# An antibody Fv against a bacterial cupin domain

The surface covered by this binder lay where several strands of a bacterial cupin domain protein met the loops around them. It was a mixed patch, with acidic and basic side chains set among prolines and aromatic rings. The structures and outcomes described here were all computed from models of the interface, and none was measured.

Target sequence: MHECQDGNWLDVQGLGERLPKELFETICKGSKGFRLERIVSEGQASPEGFWYEQEQAEWVMIVQGEAGLLFADADQERVMRAGDYVYIEPCRRHRVTWTSPTEKTIWLAIFFDT

Starting Fv: VH: EVQLVESGGGLVQPGRSLKLSCLASGSDFDRLSFKWIRQAPGKGLEWVASILAKAGKTYYADTVKGRFTISRDNARNTLYLQMTSLRSEDTALYYCAAGDISDPYAAIEFWGPGTVVTVSS VL: EIVLTQSPTTMAASPGEKVTLNCLASSSIPMLTWYQQKSGASPKLWIYGDDILASGVPNRFSGSGSGTSYSLAISSMEAEDVATYYCLHGTFSSKPTFGAGTKLELK

Predicted complex (target, then binder):
Amino acid sequence: MHECQDGNWLDVQGLGERLPKELFETICKGSKGFRLERIVSEGQASPEGFWYEQEQAEWVMIVQGEAGLLFADADQERVMRAGDYVYIEPCRRHRVTWTSPTEKTIWLAIFFDT
Amino acid sequence: EVQLVESGGGLVQPGRSLKLSCLASGSDFDRLSFKWIRQAPGKGLEWVASILAKAGKTYYADTVKGRFTISRDNARNTLYLQMTSLRSEDTALYYCAAGDISDPYAAIEFWGPGTVVTVSS
Amino acid sequence: EIVLTQSPTTMAASPGEKVTLNCLASSSIPMLTWYQQKSGASPKLWIYGDDILASGVPNRFSGSGSGTSYSLAISSMEAEDVATYYCLHGTFSSKPTFGAGTKLELK
């Protein structure tokens, strides 16, 4: 079963001037566990010491804004800007160290099985 | 709809071993991440062990590490908990619980009715 | 290790009363989940993603909070709401942690 929406990835008109919590929206969902998410951040980051370890592969791009992404197996965070994308292997521990506090950061994330 | 049914509980003496099973039906077993969660009589919920759907990586609560082993047999749609060196503190209702790996919230949505383990002299 | 402290341990409410149950994390967490467990039954997923009601949960329930402080609220207590409510964190990790529970009783 497919559930997919048309729209504008950059549309933040309904979110107000400040975003108190990250917004997660499923934009497209496939029958085999595929999903496409739109994520909007404004200063939110992974809690200190917390590492995400998800079982699906993730491909993620910053469409607008800036963020820091840190892998547990890396020495330094990767700074991501608009147009930057990264592949996160299944079960690879990672965290978002910061997102811009002065503009909305818009992420495009694809989750899928390998 | 996913259904989970535990079995293998019983009355055992301290220091003995027991193996619990959980049969899953109603969904693709390979897409489920499983946990054992226990509840001592009159007490709260306590996470015991987890096993991931991909790679089969396992995790244990400190209270059971080294004594319990979680495993899965994807061909038989069955999750296991091998318990050794049982103590009276392990007396509880043991739940098999699961979530779909594609759930964006990673919720533990599916629960069995549980199987009772009593460790008593 | 993050500890979840639920308060109060036990609460009684009359029909129609507003109820608020609290869950405090020892350090910031990205998300909190709530379970309802009635006597003799398995836990049921109740609220996830901080504030999203699971299927079949009455609209009188709501979730709120962020960081370290989270709440489950019932706008108007009903007899069927008698249960123990557990908070949980760590659904994105393989080592989830439950709070000790709040037992909600009818006054």

Binder residues carry the prefix H: or L: for the heavy or light chain, and target residues have no prefix. Numbering runs sequentially along each chain rather than following an antibody scheme. Each mutant was built on and compared with the parent, meaning the best design up to that point.

## 1. H:Pro104→Arg

H:Pro104, in CDR-H3, rested against Arg35 on one of the target's strands. With arginine in its place, the modelled interaction became much stronger, and this mutant became the parent.

The new side chain lay against Phe24 and formed a salt bridge with Glu37. Its length probably let it use an aromatic surface and a carboxylate that proline could not reach. These gains evidently outweighed the cost of bringing a positive charge close to Arg35.

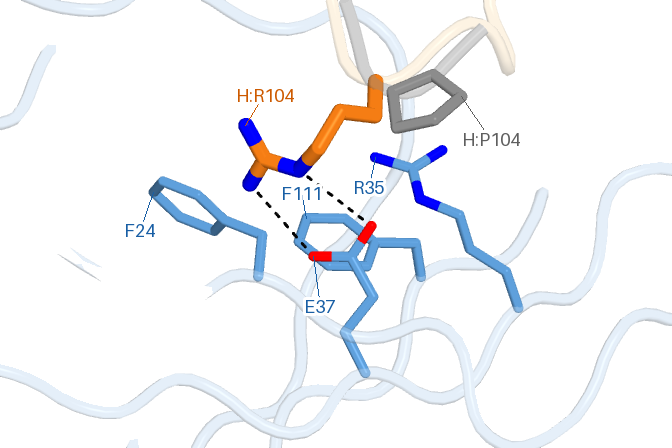
H:Pro104→Arg near Phe24, Arg35, Glu37 and Phe111, with the old side chain in gray, the new one in orange and target residues in blue. Here and below, any dashes link polar atoms that lie close in one sampled model; the description keeps to bonds found in a majority of the models.

## 2. H:Tyr59→Lys + H:Ile101→Leu

H:Tyr59 in CDR-H2 was hydrogen-bonded to Glu53, and H:Ile101 in CDR-H3 leaned on Glu55. The double mutation weakened the modelled interaction, so the parent was kept.

The lysine made a salt bridge with Glu53, the leucine touched Glu55 and Gln56, and H:Asp28 paired with Lys32. However, the salt bridge from H:Arg31 to Asp113 disappeared, as did the backbone hydrogen bond from H:Ser102 to Arg35. The new ion pairs apparently did not make up for these losses, though neither mutation could be blamed alone.

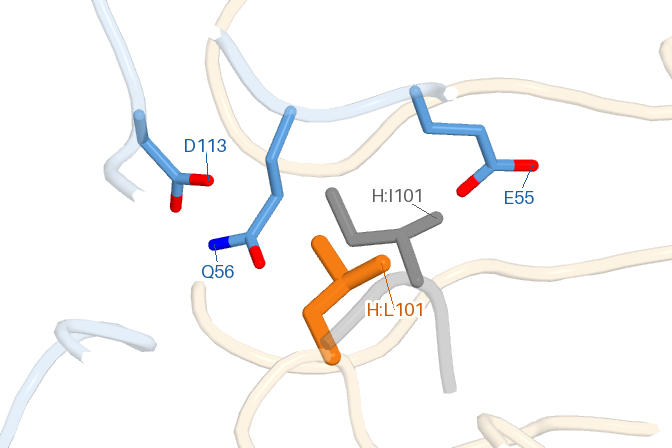
H:Ile101→Leu beside Glu55, Gln56 and Asp113.

## 3. H:Ser102→Pro + L:Phe92→His

H:Ser102 in CDR-H3 sat against Gly33 and made a backbone hydrogen bond to Arg35, while L:Phe92 in CDR-L3 contacted Tyr52. The modelled interaction was weaker in this mutant, which was set aside.

The binder shifted on the target. Histidine lay along Tyr52, Glu53 and Gln54, and proline touched Arg35 without the hydrogen bond. H:Ile101 also left Glu55. Proline has no amide hydrogen and restricts the backbone, so it may have unsettled CDR-H3, but its effect was not tested separately.

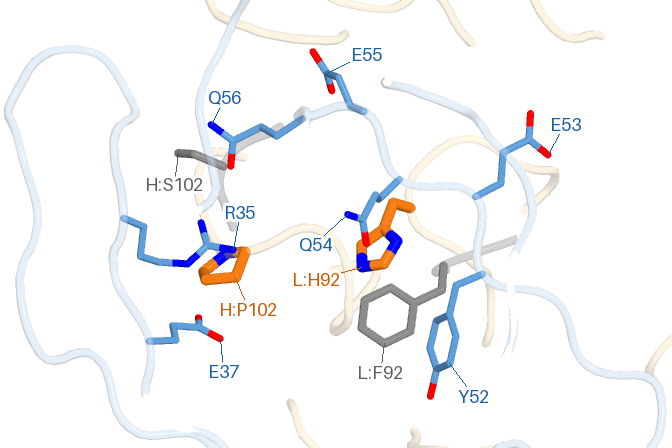
H:Ser102→Pro + L:Phe92→His, with Arg35, Glu37 and the stretch from Tyr52 to Gln56.

## 4. H:Ser33→Arg + H:Leu52→Glu

Both original residues met Glu55, H:Ser33 in CDR-H1 through a hydrogen bond and H:Leu52 in CDR-H2 through packing. Replacing them made the modelled interaction far weaker, and the parent stood.

The mutant could not be placed reliably on the target, so there were no contacts to interpret. Arginine may have been too large for the space serine occupied, and the new glutamate may have been repelled by Glu53 and Glu55.

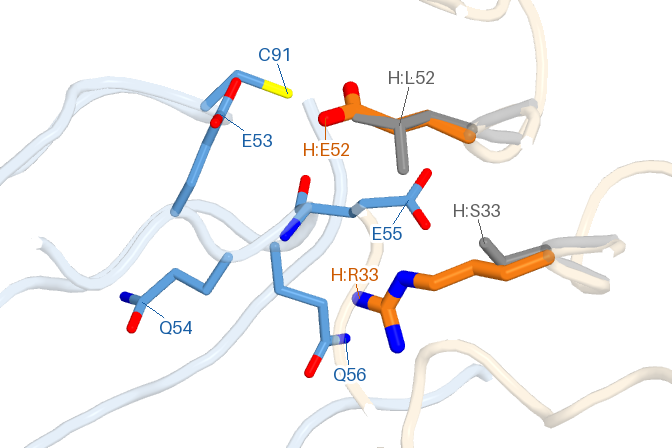
H:Ser33→Arg + H:Leu52→Glu laid onto the parent's pose, near Glu53, Glu55 and Cys91.

## 5. H:Arg31→His + H:Leu52→Met

H:Arg31 in CDR-H1 formed a salt bridge with Asp113, and H:Leu52 adjoined Glu55. This pair of mutations left the modelled interaction about the same and was not carried forward.

Histidine hydrogen-bonded to Asp113 and lay against Lys32, while methionine spread across Glu53, Glu55 and Cys91. Each plausibly preserved its predecessor's role, one as a polar partner for the aspartate and the other as nonpolar packing.

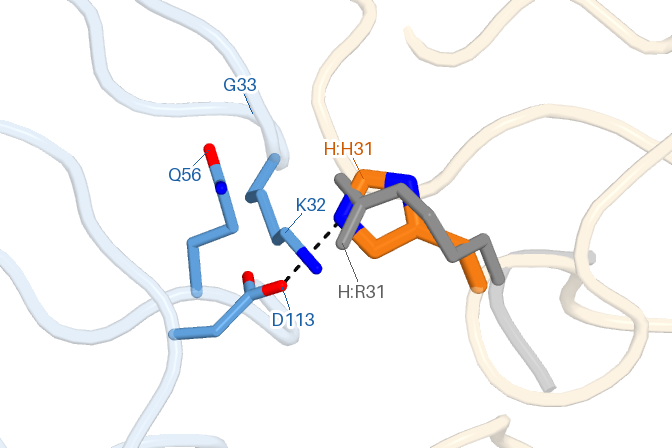
H:Arg31→His among Lys32, Gly33, Gln56 and Asp113.

## 6. H:Lys57→Pro + H:Tyr59→Phe

These CDR-H2 residues shared Glu53, the lysine through a salt bridge and the tyrosine through a hydrogen bond. The modelled interaction weakened sharply, and the mutant was dropped.

Proline made no lasting contact, and phenylalanine settled against Cys91. L:Ser94 picked up a hydrogen bond to Glu53, but H:Ala53 and H:Ile101 lost their contacts with Glu55, and H:Arg31 parted from Asp113. Removing the charge and the hydroxyl that faced Glu53, perhaps with some distortion from proline, seemed to loosen a wider region.

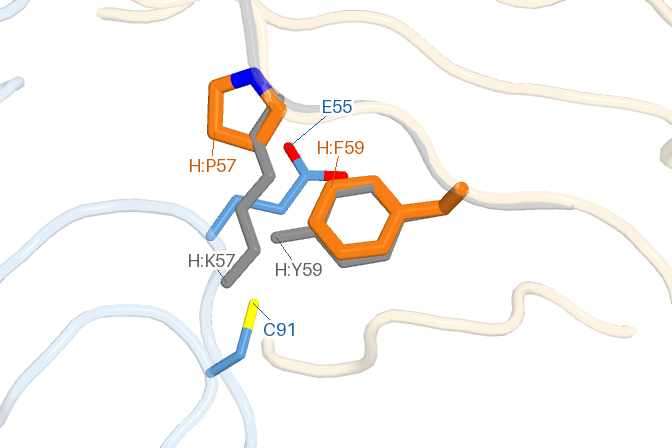
H:Lys57→Pro + H:Tyr59→Phe near Glu55 and Cys91, with the parent laid onto the mutant's pose.

## 7. H:Arg31→Tyr + H:Tyr59→Phe

In the parent, H:Arg31 paired with Asp113 and H:Tyr59 hydrogen-bonded to Glu53. The result was a weaker modelled interaction, and the parent remained.

The new tyrosine lay on Lys32 without bonding to Asp113, and the phenylalanine only grazed Glu53 and Cys91. H:Lys57 also lost its salt bridge to Glu53, although L:Ser94 again bonded to that residue. The likely cost was poorer polar pairing with the target's carboxylates, but the share due to each mutation was unknown.

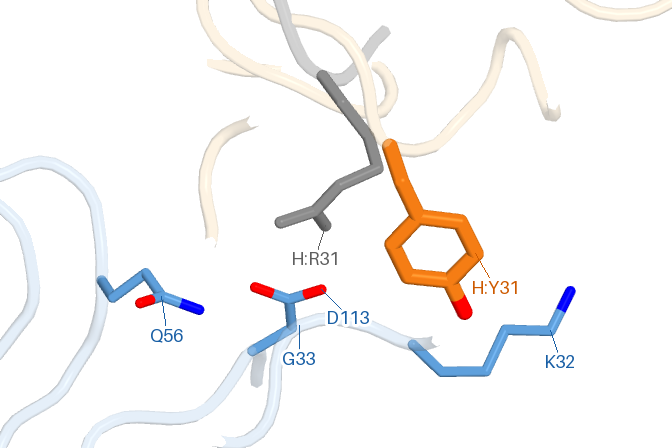
H:Arg31→Tyr with Lys32, Gly33, Gln56 and Asp113.

## 8. L:Asp51→Arg

L:Asp51 in CDR-L2 made a salt bridge with Lys21 in the parent. Reversing its charge gave a far weaker modelled interaction, and the aspartate was retained.

The arginine stood close to Lys21, so an attraction had most likely become a repulsion. H:Arg104 also sat near a like charge, but it had a salt bridge and aromatic packing in compensation, whereas this arginine found neither.

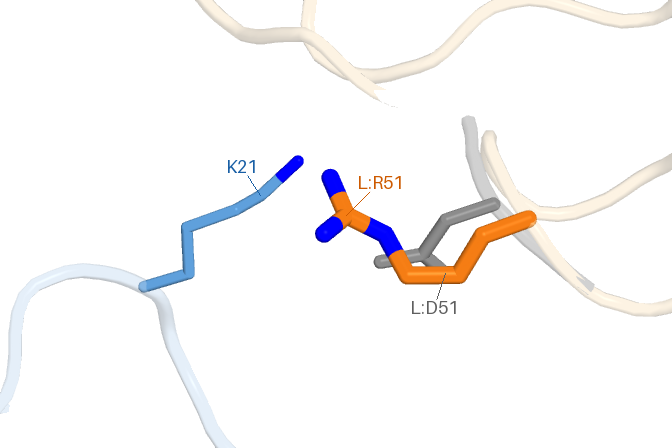
L:Asp51→Arg next to Lys21.

## 9. H:Ile101→Ser

H:Ile101 presented a branched hydrocarbon side chain to Glu55. Exchanging it for serine made little difference to the modelled interaction, and the parent was unchanged.

Serine still touched Glu55. Elsewhere, H:Lys54 came up against Asp113, and L:Phe92 against Phe50 and Gln54. Hydrophobic bulk at H:101 therefore seemed dispensable, perhaps because it faced a charged residue.

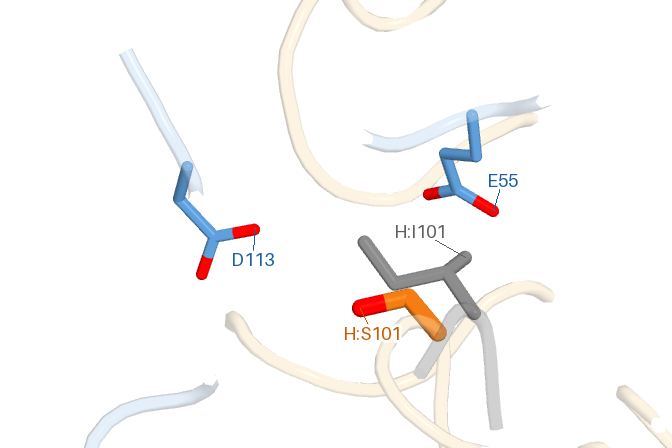
H:Ile101→Ser near Glu55 and Asp113.

## 10. L:Phe92→Arg

The ring of L:Phe92 rested on Tyr52. With arginine there, the modelled interaction was essentially unchanged, and the mutation was not kept.

The arginine only brushed Glu53, Gln54 and Glu55 and formed no salt bridge. Either the ring contact had contributed little, or a loose attraction to the acidic loop had offset its loss.

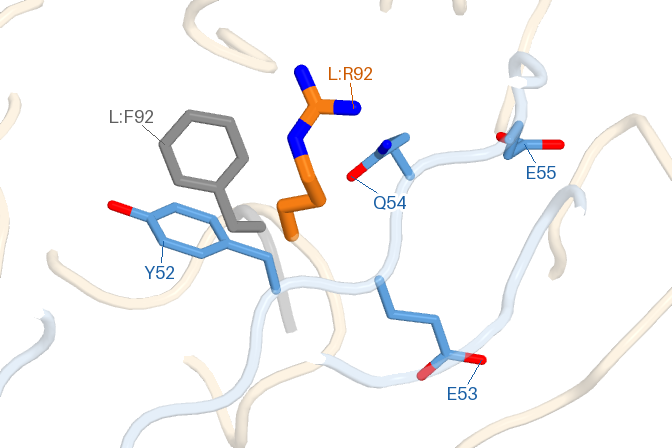
L:Phe92→Arg alongside Tyr52, Glu53, Gln54 and Glu55.

## 11. H:Ser102→Asn + H:Arg104→Gln

H:Ser102 contacted Gly33 and Arg35, while H:Arg104 lay on Phe24 and paired with Glu37. The modelled interaction grew weaker, so the parent was kept.

Asparagine preserved the serine's contacts and added hydrogen bonds to Arg35, Gln56 and the backbone of Gly30 and Phe34. Glutamine bonded to Thr26 and touched Arg35 and Glu37, but the salt bridge and the Phe24 contact were gone. Given the first mutant, losing the arginine was the likelier cause, and the added hydrogen bonds did not rescue the pair.

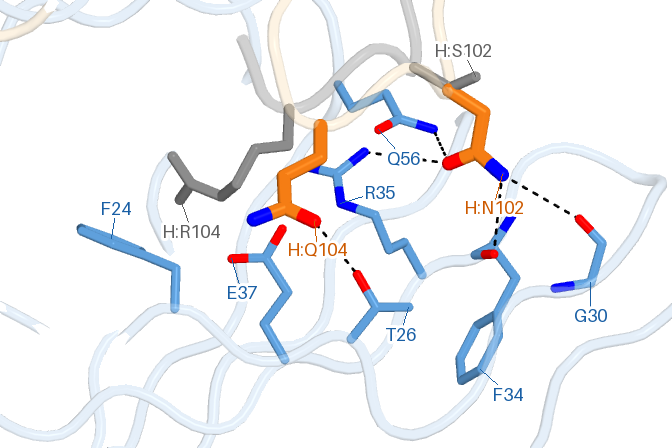
H:Ser102→Asn + H:Arg104→Gln, with Phe24, Thr26, Gly30, Phe34, Arg35, Glu37 and Gln56.

## 12. H:Ser33→Asp + H:Leu52→Tyr

H:Ser33 hydrogen-bonded to Glu55, and H:Leu52 lay against the same residue. The modelled interaction stayed roughly level, and the parent was not replaced.

Aspartate put a negative charge beside Glu55, while tyrosine covered Glu53, Glu55 and Cys91. H:Lys57 also reached Cys91. The broader packing may have balanced the repulsion, or a short side chain at H:33 may have been tolerated despite its charge.

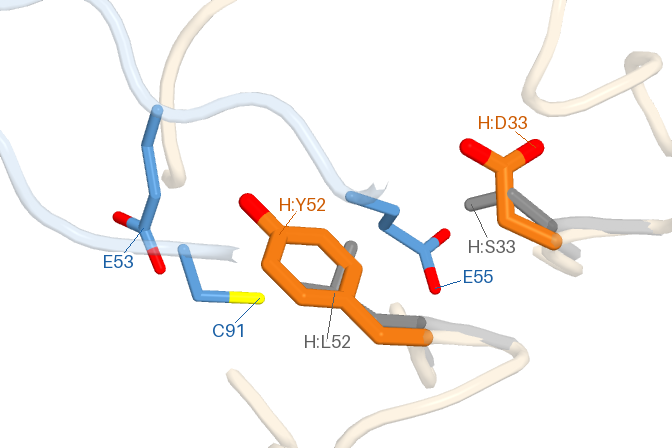
H:Ser33→Asp + H:Leu52→Tyr facing Glu53, Glu55 and Cys91.

## 13. H:Ala55→Tyr + L:Phe92→His

H:Ala55 in CDR-H2 had no persistent contact with the target, and L:Phe92 touched Tyr52. Together the mutations strengthened the modelled interaction, and this mutant became the parent.

The tyrosine lay over Pro90 and Cys91, and neighbouring H:Lys54 gained packing with those residues and Glu55. Histidine stayed on Tyr52, and its backbone hydrogen-bonded to that of Glu53. Covering an unused nonpolar patch was a plausible source of the gain. However, neither mutation was tested alone, and the same histidine had appeared in the third mutant, where the modelled interaction weakened.

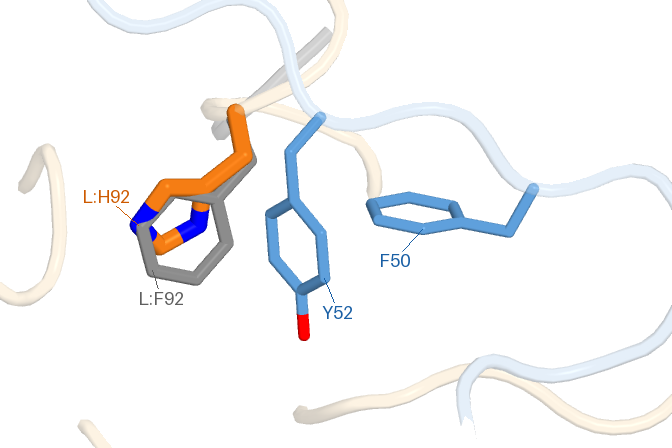
L:Phe92→His beside Phe50 and Tyr52.

## 14. H:Arg31→Leu + H:Ser33→Met

In the new parent, H:Arg31 paired with Asp113, lay against Lys32 and hydrogen-bonded to its backbone. H:Ser33 still bonded to Glu55. These mutations left the modelled interaction much weaker and were discarded.

Leucine merely skimmed Ser31, Lys32, Gly33 and Asp113, and methionine found no stable partner. H:Lys54 lost its contacts with Pro90 and Cys91 and a hydrogen bond to Thr114. The nonpolar replacements probably left the carboxylates poorly satisfied, and methionine may also have been too long for H:33.

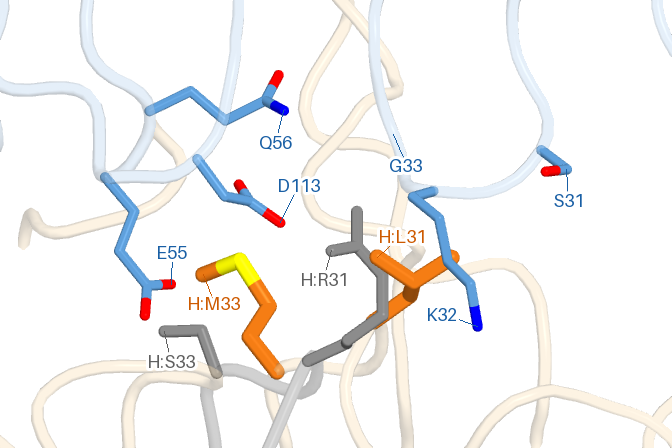
H:Arg31→Leu + H:Ser33→Met, with Ser31, Lys32, Gly33, Glu55, Gln56 and Asp113.

## What the predictions favored

The best design was the thirteenth mutant, carrying H:Pro104→Arg + H:Ala55→Tyr + L:Phe92→His. Its interface was predicted with confidence, and its modelled interaction was far stronger than that of the starting Fv.

Final Fv: VH: EVQLVESGGGLVQPGRSLKLSCLASGSDFDRLSFKWIRQAPGKGLEWVASILAKYGKTYYADTVKGRFTISRDNARNTLYLQMTSLRSEDTALYYCAAGDISDRYAAIEFWGPGTVVTVSS VL: EIVLTQSPTTMAASPGEKVTLNCLASSSIPMLTWYQQKSGASPKLWIYGDDILASGVPNRFSGSGSGTSYSLAISSMEAEDVATYYCLHGTHSSKPTFGAGTKLELK

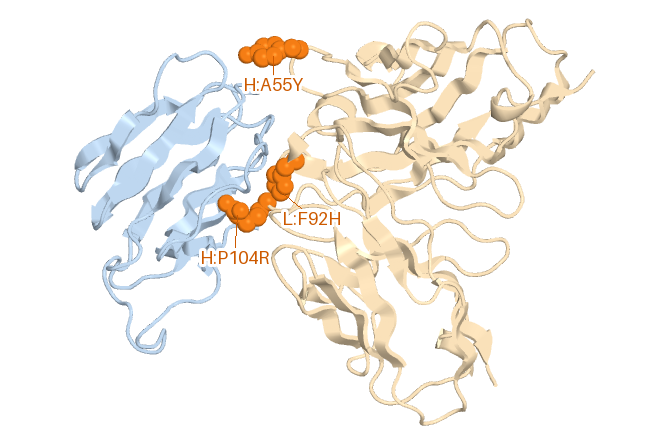
The final complex, with the target in pale blue, the binder in pale orange and the side chains that differ from the start as orange spheres.

The predictions favored specific partners for the target's charges. The clearest cases, each isolated by a single mutation, were arginine at H:104, reaching Glu37 and Phe24, and aspartate at L:51, which joined L:Asp50 in facing Lys21. Paired mutations suggested keeping H:Lys57 and H:Tyr59 for Glu53, arginine or histidine at H:31 for Asp113, and a small residue at H:33, where serine bonded to Glu55. The CDR-H2 backbone also held Glu55, and the H:Ser102 backbone held Arg35.

Around this polar core, the models favored tyrosine at H:55 over Pro90 and Cys91, in combination with histidine at L:92. There was latitude at H:101 and L:92, and H:52 appeared to accept large uncharged residues.

The predictions argued most directly against a positive charge at L:51. Less certainly, they disfavored long side chains at H:33, an acid at H:52, proline at H:57 or H:102, and exchanging the polar partners of Glu53, Glu55 or Asp113 for nonpolar groups.